Editing a minibinder against a DUF985 domain protein

A phenylalanine on a helix of the target is the landmark of this site, with a proline-bearing strand and loop nearby. The target is a DUF985 domain-containing protein from the PVC group, and the binder is a helical 66-residue minibinder. All structures and outcomes here are model predictions, with no experiment behind them.

Target sequence: MKTAKEWIGELGLAPHPEGGWYRRVYESELRLEGDCPAMTSIHYLLEGDDFSALHRLKSDEQWNFYAGDPITIHEIDPDGEYCSTVLGNGQFQHVVAAGHWFGATVEGDYALVGCTVVPGFDFTEFEMPSRDVLLAKFPNQHELIVRLSR

Starting binder: NNESDEESRKRGEMLLRLLVRVLERAKKHGIFDEEFRKELFEEYPSFAKKYPEAYERLMKVMEELQ

A model of the two together, with the target as the first chain:
Amino acid sequence: MKTAKEWIGELGLAPHPEGGWYRRVYESELRLEGDCPAMTSIHYLLEGDDFSALHRLKSDEQWNFYAGDPITIHEIDPDGEYCSTVLGNGQFQHVVAAGHWFGATVEGDYALVGCTVVPGFDFTEFEMPSRDVLLAKFPNQHELIVRLSR
Amino acid sequence: NNESDEESRKRGEMLLRLLVRVLERAKKHGIFDEEFRKELFEEYPSFAKKYPEAYERLMKVMEELQ
Repeated sequence: MKTAKEWIGELGLAPHPEGGWYRRVYESELRLEGDCPAMTSIHYLLEGDDFSALHRLKSDEQWNFYAGDPITIHEIDPDGEYCSTVLGNGQFQHVVAAGHWFGATVEGDYALVGCTVVPGFDFTEFEMPSRDVLLAKFPNQHELIVRLSR
Repeated sequence: NNESDEESRKRGEMLLRLLVRVLERAKKHGIFDEEFRKELFEEYPSFAKKYPEAYERLMKVMEELQ
């Protein structure tokens, strides 16, 4: 099994604003309204001593497990209800629906996944507010927010 | 996107903080070189266009970290 450092080097991964490491590997030439790419896709690597901080997109995001240890996707839906999905132990994909808040943790050394966003990702529409904003929005998710925010 | 001036400023500041953290992590991991800095501009072109004041502040932070 390759190490996280080997994957980061071989795949040319760079720090992601949410945490972890990424590289965009596809952006559709097909455009939607507002010159939005139809789809974008990245490789994403998350180490066990890091986390993907809670964030929200206006697009669906499909996660595809490639290698490493299990990764847990944590979600808060628009009504404030928590759910989670574990990828890696025979579970390969999950779609985080548009409008859900989500983050991730890894049990072990690292997980390598693919993330595909439809409609395609635009950083200016990326929402990752401060901890205080999240705590005010979801008071019933205090422990999760403290764990998955910076 | 029909943001008010204050909402736009707040969003630009949020995005700026995220990219500053990216720069700091790159420096910590020894990959804060000319190639990384060049690629950063290519990854976030809409940020510079939409939030030019925050982008200018990002450029100053980038010079200070060199």

That phenylalanine is target F123, surrounded by binder L15, L18, L19, Y44 and F47. The binder's first helix also runs past target P15 and P17. Each design is made from, and compared with, the best so far, called the working design. Edits always refer to the binder.

The first design is A26M, in helix 1, where alanine just grazes target P15. The modelled interaction gets much weaker, and no reliable bound arrangement emerges. Methionine probably needs more room than this spot offers.

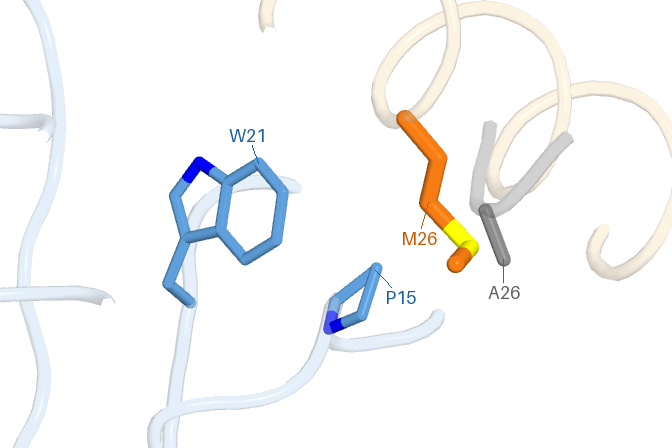
A26M beside target P15 and W21, with the old side chain gray, the new one orange and target residues blue. Dashes in these pictures mark polar contacts in a single prediction; the text goes by what most predictions agree on, which may be fewer bonds.

Next is V22I/R25L, also in helix 1. V22 rests against target P15 and P17, while R25 touches target P15, hydrogen bonds to the backbone of H16 and G20, and forms a salt bridge with D50. The pair is predicted to destabilize the complex severely, leaving the binding geometry uncertain. Crowding at the prolines or lost polar bonds could be responsible.

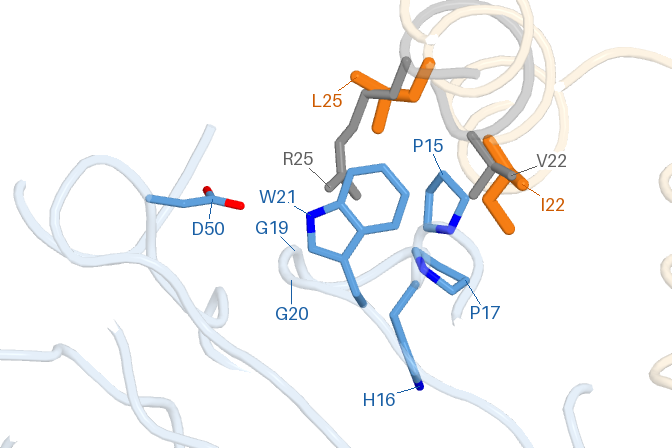
R25L and V22I near target P15, H16, P17, G20 and D50.

L18F/R21M/E39Q/F47M spans three helices. L18 touches target P17, F123, F126 and M128; R21 lies against the like-charged target R150; E39 pairs with target R23; and F47 meets target F123. This is a far poorer predicted binder, with no dependable placement. Any relief of charge repulsion may be outweighed by disturbed packing around target F123.

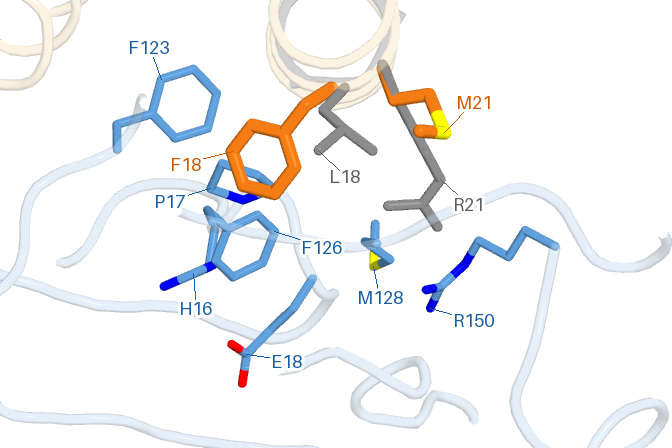
L18F and R21M, overlaid on the earlier design's pose, near target P17, F123, F126, M128 and R150.

H29L/F47H replaces the helix 1 histidine lying on target W21 and the helix 3 phenylalanine lying on target F123. By the model, it is much less likely to bind, and its position is unresolved. Each edit changes the partner of an aromatic ring, so either could be at fault.

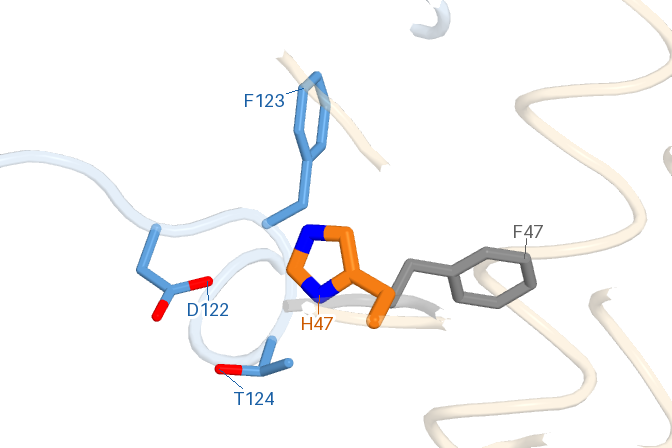
F47H beside target D122, F123 and T124.

In L18D/R25E/H29F/E39Y, the outgoing residues contact the target's F123 patch, D50, W21 and R23, respectively. The modelled interaction weakens sharply, with no trustworthy complex to inspect. Plausibly, aspartate is costly to bury among hydrophobic groups, and glutamate repels target D50.

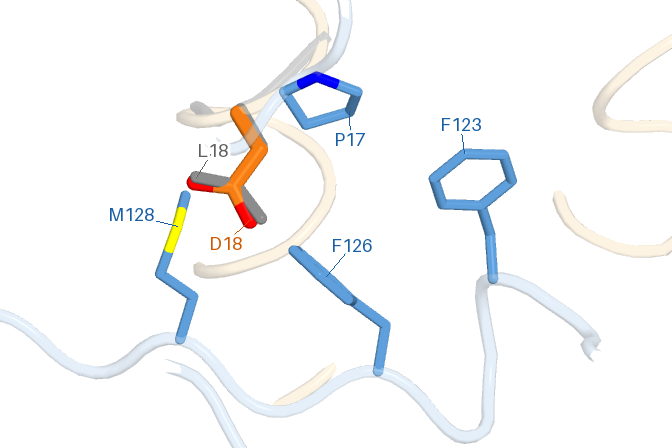
L18D among target P17, F123, F126 and M128.

L15W/R25H/E43I/Y51N changes L15, which touches target F123 and T124, and R25, the partner of target D50. It also replaces helix 2's E43, hydrogen bonded to target Y22, and the loop residue Y51, which leans on target T124. The result is a much poorer predicted binder that the model cannot place with confidence. Tryptophan's bulk is one suspect among several.

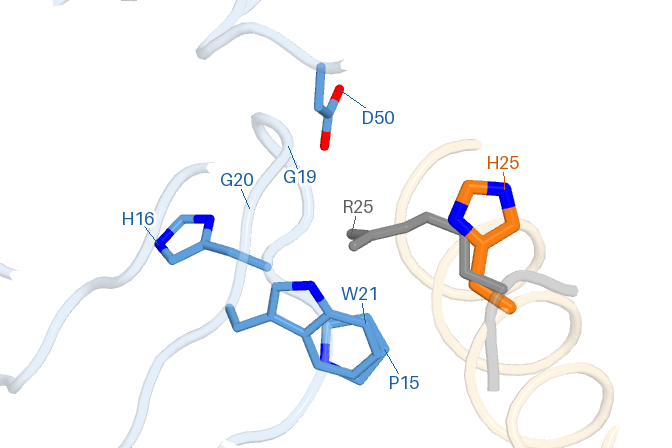
R25H near target P15, H16, G20 and D50.

L18K alone puts a charge where leucine meets target P17, F123, F126 and M128. It is predicted to destabilize the complex. Lysine touches target M128 and hydrogen bonds to its backbone, but loses the other partners. That bond apparently cannot replace leucine's hydrophobic packing.

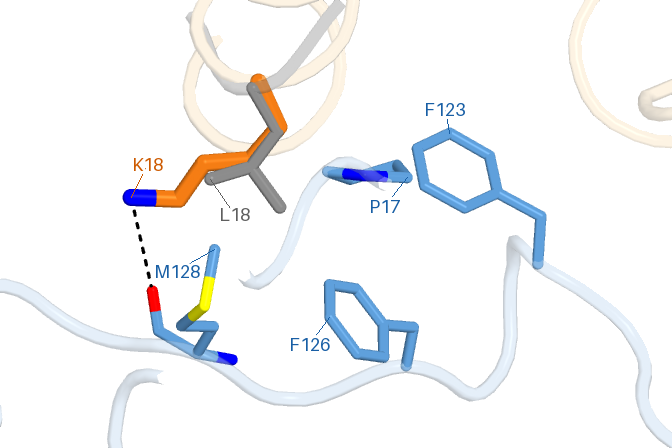
L18K with target P17, F123, F126 and M128.

Then comes R11H/H29N/Y44H/A54D. R11, in helix 1, hydrogen bonds to the backbone of target T124 and F126, and H29 touches target W21. The loop residue Y44 bonds to target Y22 and touches F123, while A54, in helix 4, has no lasting target contact. Binding becomes far less likely by the model, which settles on no clear arrangement. Lost aromatic packing or a disturbed fold could explain it, but the edits cannot be separated.

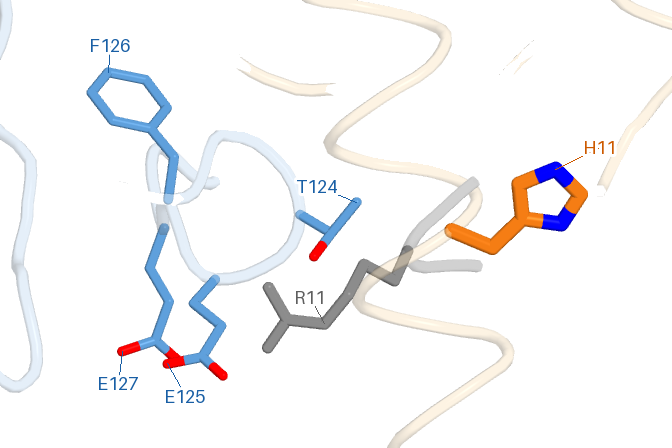
R11H, overlaid on the earlier design's pose, near target T124, F126 and E127.

L40F enlarges a helix 2 residue that makes no persistent contact with the target. The edit is predicted to stabilize the complex, and this becomes the working design. F40 does not engage the target either, though binder E43 now packs against target Y22 and binder L18 loses target P17. The contacts do not clearly explain the gain; the ring may adjust how the binder's helices sit together.

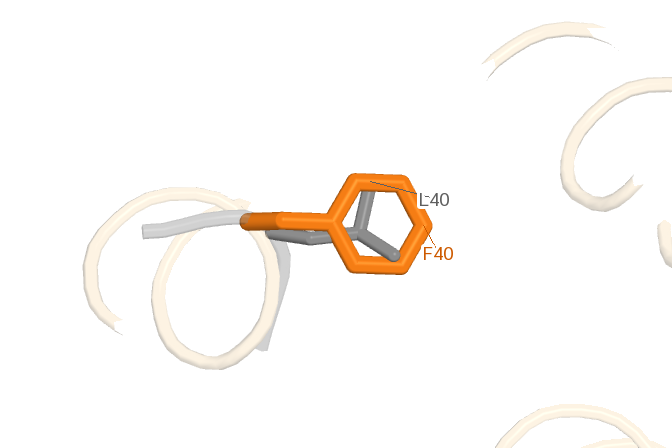
L40F, with no target residue close enough to draw.

V22I by itself adds a methyl group to the valine nestled against target P15 and P17. The modelled interaction gets much weaker. Isoleucine touches target H16 and P17 but leaves P15, and binder R21 gains a hydrogen bond to the backbone of target P17. The fit seems tight enough that slight extra bulk shifts it, which may also account for V22I/R25L.

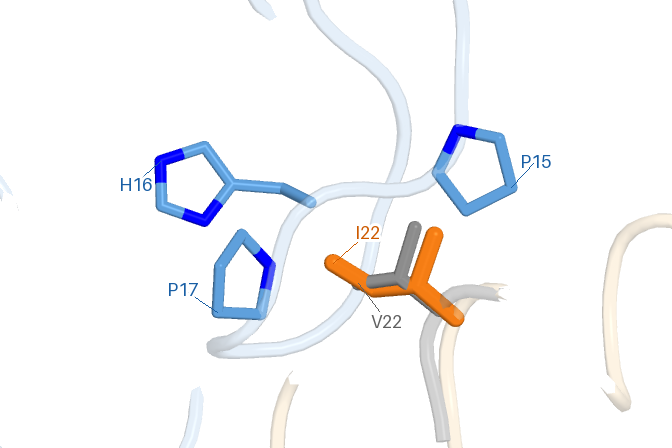
V22I against target P15, H16 and P17.

R11A/Y51H removes an arginine that bonds to the backbone of target T124 and F126 and now also pairs with E127, along with the tyrosine on target T124. This is a poorer predicted binder. Neither replacement keeps a stable target contact, and binder R25 loses its salt bridge to target D50. The shorter side chains probably leave this end of the interface undersupported.

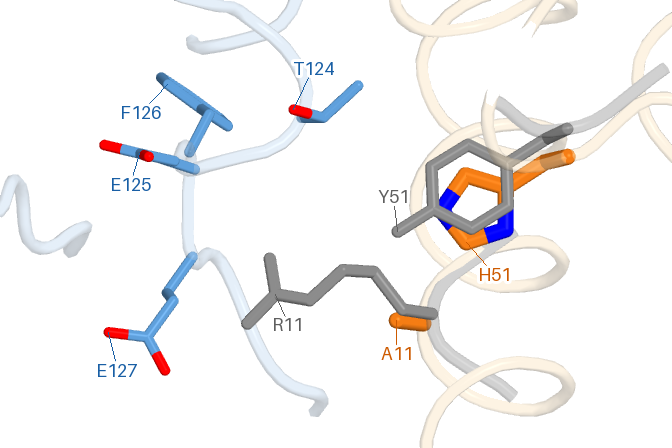
R11A and Y51H near target T124, F126 and E127.

V22F/E43K alters the valine on the target's prolines and a glutamate that now bonds to and packs against target Y22 while pairing with R24. The edits are predicted to destabilize the complex greatly, and no convincing docking remains. The ring likely crowds the prolines, and lysine may repel target R24.

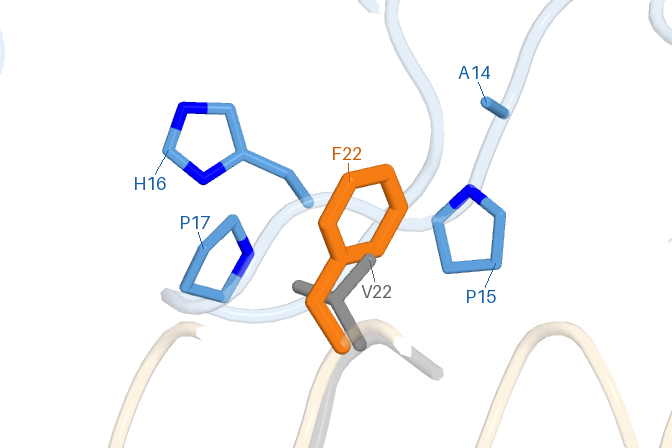
V22F near target A14, P15, H16 and P17.

R25V shortens the arginine that touches target P15 and bonds to H16, G20 and D50. The modelled interaction is essentially unchanged, so the working design stays. Valine keeps only the contact with target P15. The polar bonds apparently add little net benefit, perhaps because water can satisfy those groups about as well.

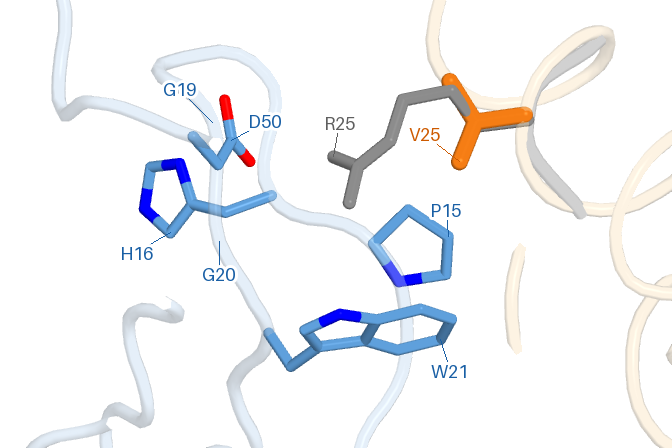
R25V beside target P15, H16, G20 and D50.

V22F/E43V again replaces the valine on target P15 and P17 and the glutamate on target Y22 and R24. The model finds it far less likely to bind and gives no reliable geometry. Charge reversal is therefore not needed for the loss. Crowding at binder position 22 fits both V22F designs, although both also give up E43.

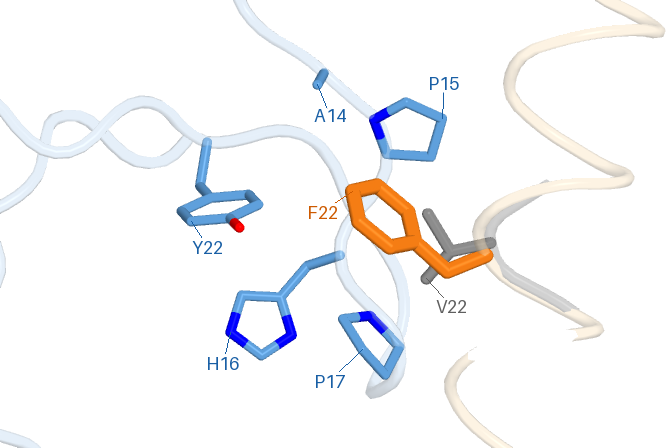
V22F near target A14, P15, P17 and Y22.

K10A/E39F changes a helix 1 lysine with no regular target partner and the helix 2 glutamate paired with target R23. It is a better predicted binder and becomes the working design, retaining L40F. A10 stays clear of the target, while F39 packs against target A14. Covering nonpolar surface may be worth more than the salt bridge, though alanine could also help by favoring the helix.

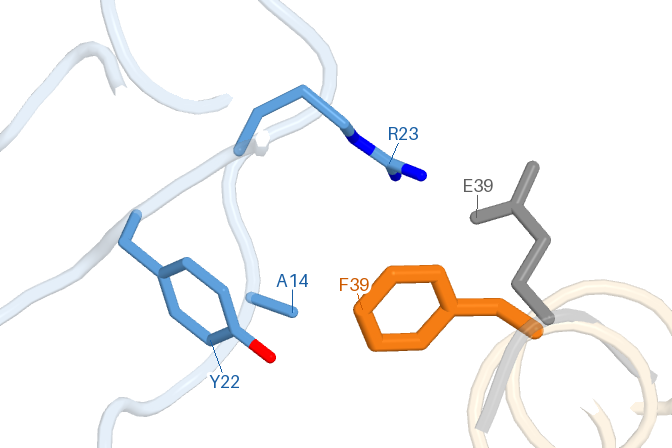
E39F with target A14, Y22 and R23.

L15I/L18G/V22M/E43P edits L15 on target F123 and T124, L18 on target F126 and M128, V22 on the prolines, and E43 on target Y22 and R24. The modelled interaction gets far weaker. I15 keeps only target T124, G18 merely brushes target P17 and M128, M22 still meets both prolines, and P43 disengages. Binder R11, M14 and R21 gain packing, but binder I31, F39 and Y44 lose their respective contacts with target W21 and A14 and hydrogen bond to Y22. Glycine and proline probably unsettle the helices as well as stripping the interface.

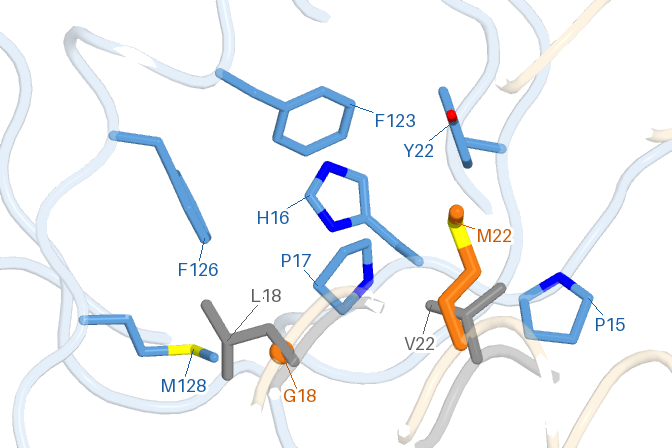
V22M and L18G near target P15, P17, F123, F126 and M128.

R11H/V20I/I31V/E42S changes R11, here just salt bridged to target E127, and the loop residue I31, which touches target P15 and W21. V20 in helix 1 and E42 in helix 2 have no sustained target contacts. The model rates this design more likely to bind, and it becomes the working design. H11 hydrogen bonds to the backbone of target T124 and F126 and packs against E127, while binder L15 gains target F126. V31 keeps only target W21, and I20 and S42 stay out of contact. Histidine may fit this backbone edge well, but no edit is isolated.

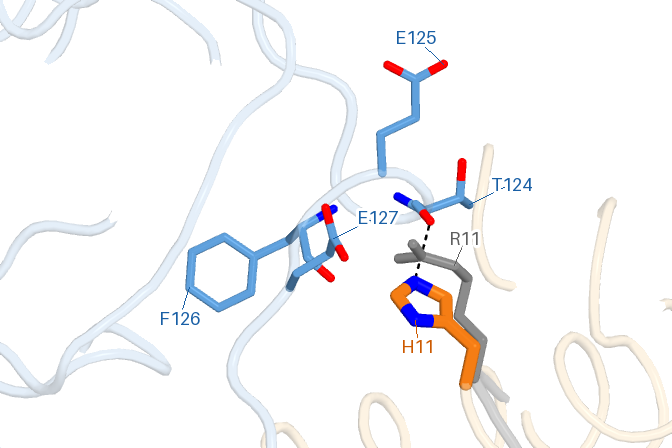
R11H beside target T124, F126 and E127.

S8R replaces a helix 1 serine that has no steady partner on the target. The predicted stability of the complex stays about level, and the edit is not kept. Arginine finds no partner either, presumably because this position lies outside the interface.

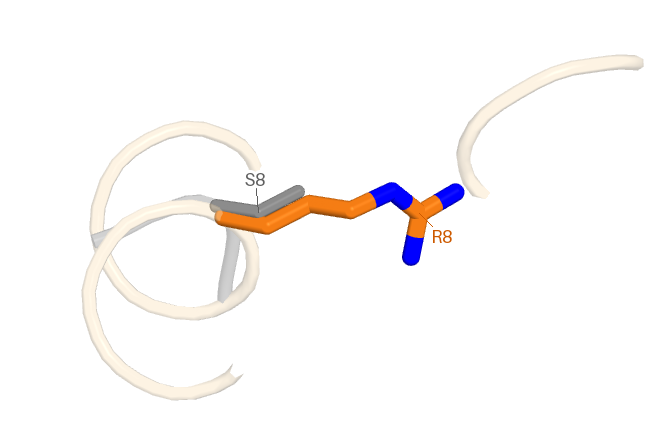
S8R, with no target residue near enough to show.

The best design overall is thus K10A/R11H/V20I/I31V/E39F/L40F/E42S, a far better predicted binder than the start, with a confidently modelled interface.

Final binder: NNESDEESRAHGEMLLRLLIRVLERAKKHGVFDEEFRKFFFSEYPSFAKKYPEAYERLMKVMEELQ

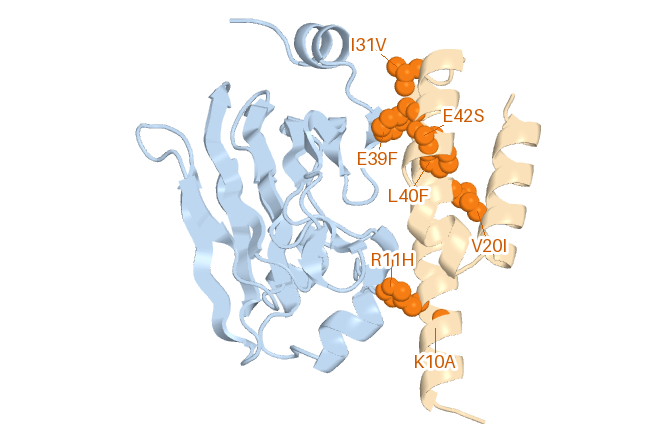
The whole final complex, with the target pale blue, the binder pale orange and side chains that differ from the start as orange spheres.

The predictions favor hydrophobic cover over target F123, F126 and M128, supplied by binder M14, L15, L18, L19, Y44 and F47, with the clearest evidence for leucine at 18. Against target P15 and P17, they favor small binder residues, valine at 22 and alanine at 26. Binder H29 and V31 cover target W21. Phenylalanine appears to suit binder position 39, where it finally lies across target A14, Y22 and R23, and helps indirectly at 40.

For polar contacts, the favored design has a hydrogen bond donor at binder position 11 facing the backbone of target T124 and F126, and keeps E43 and Y44 on target Y22, though these are never tested singly. The salt bridges to target D50 and R23 look dispensable. What the predictions warn against is extra bulk beside the target's prolines, charge at binder position 18 and, more tentatively, glycine or proline in the contacting helices.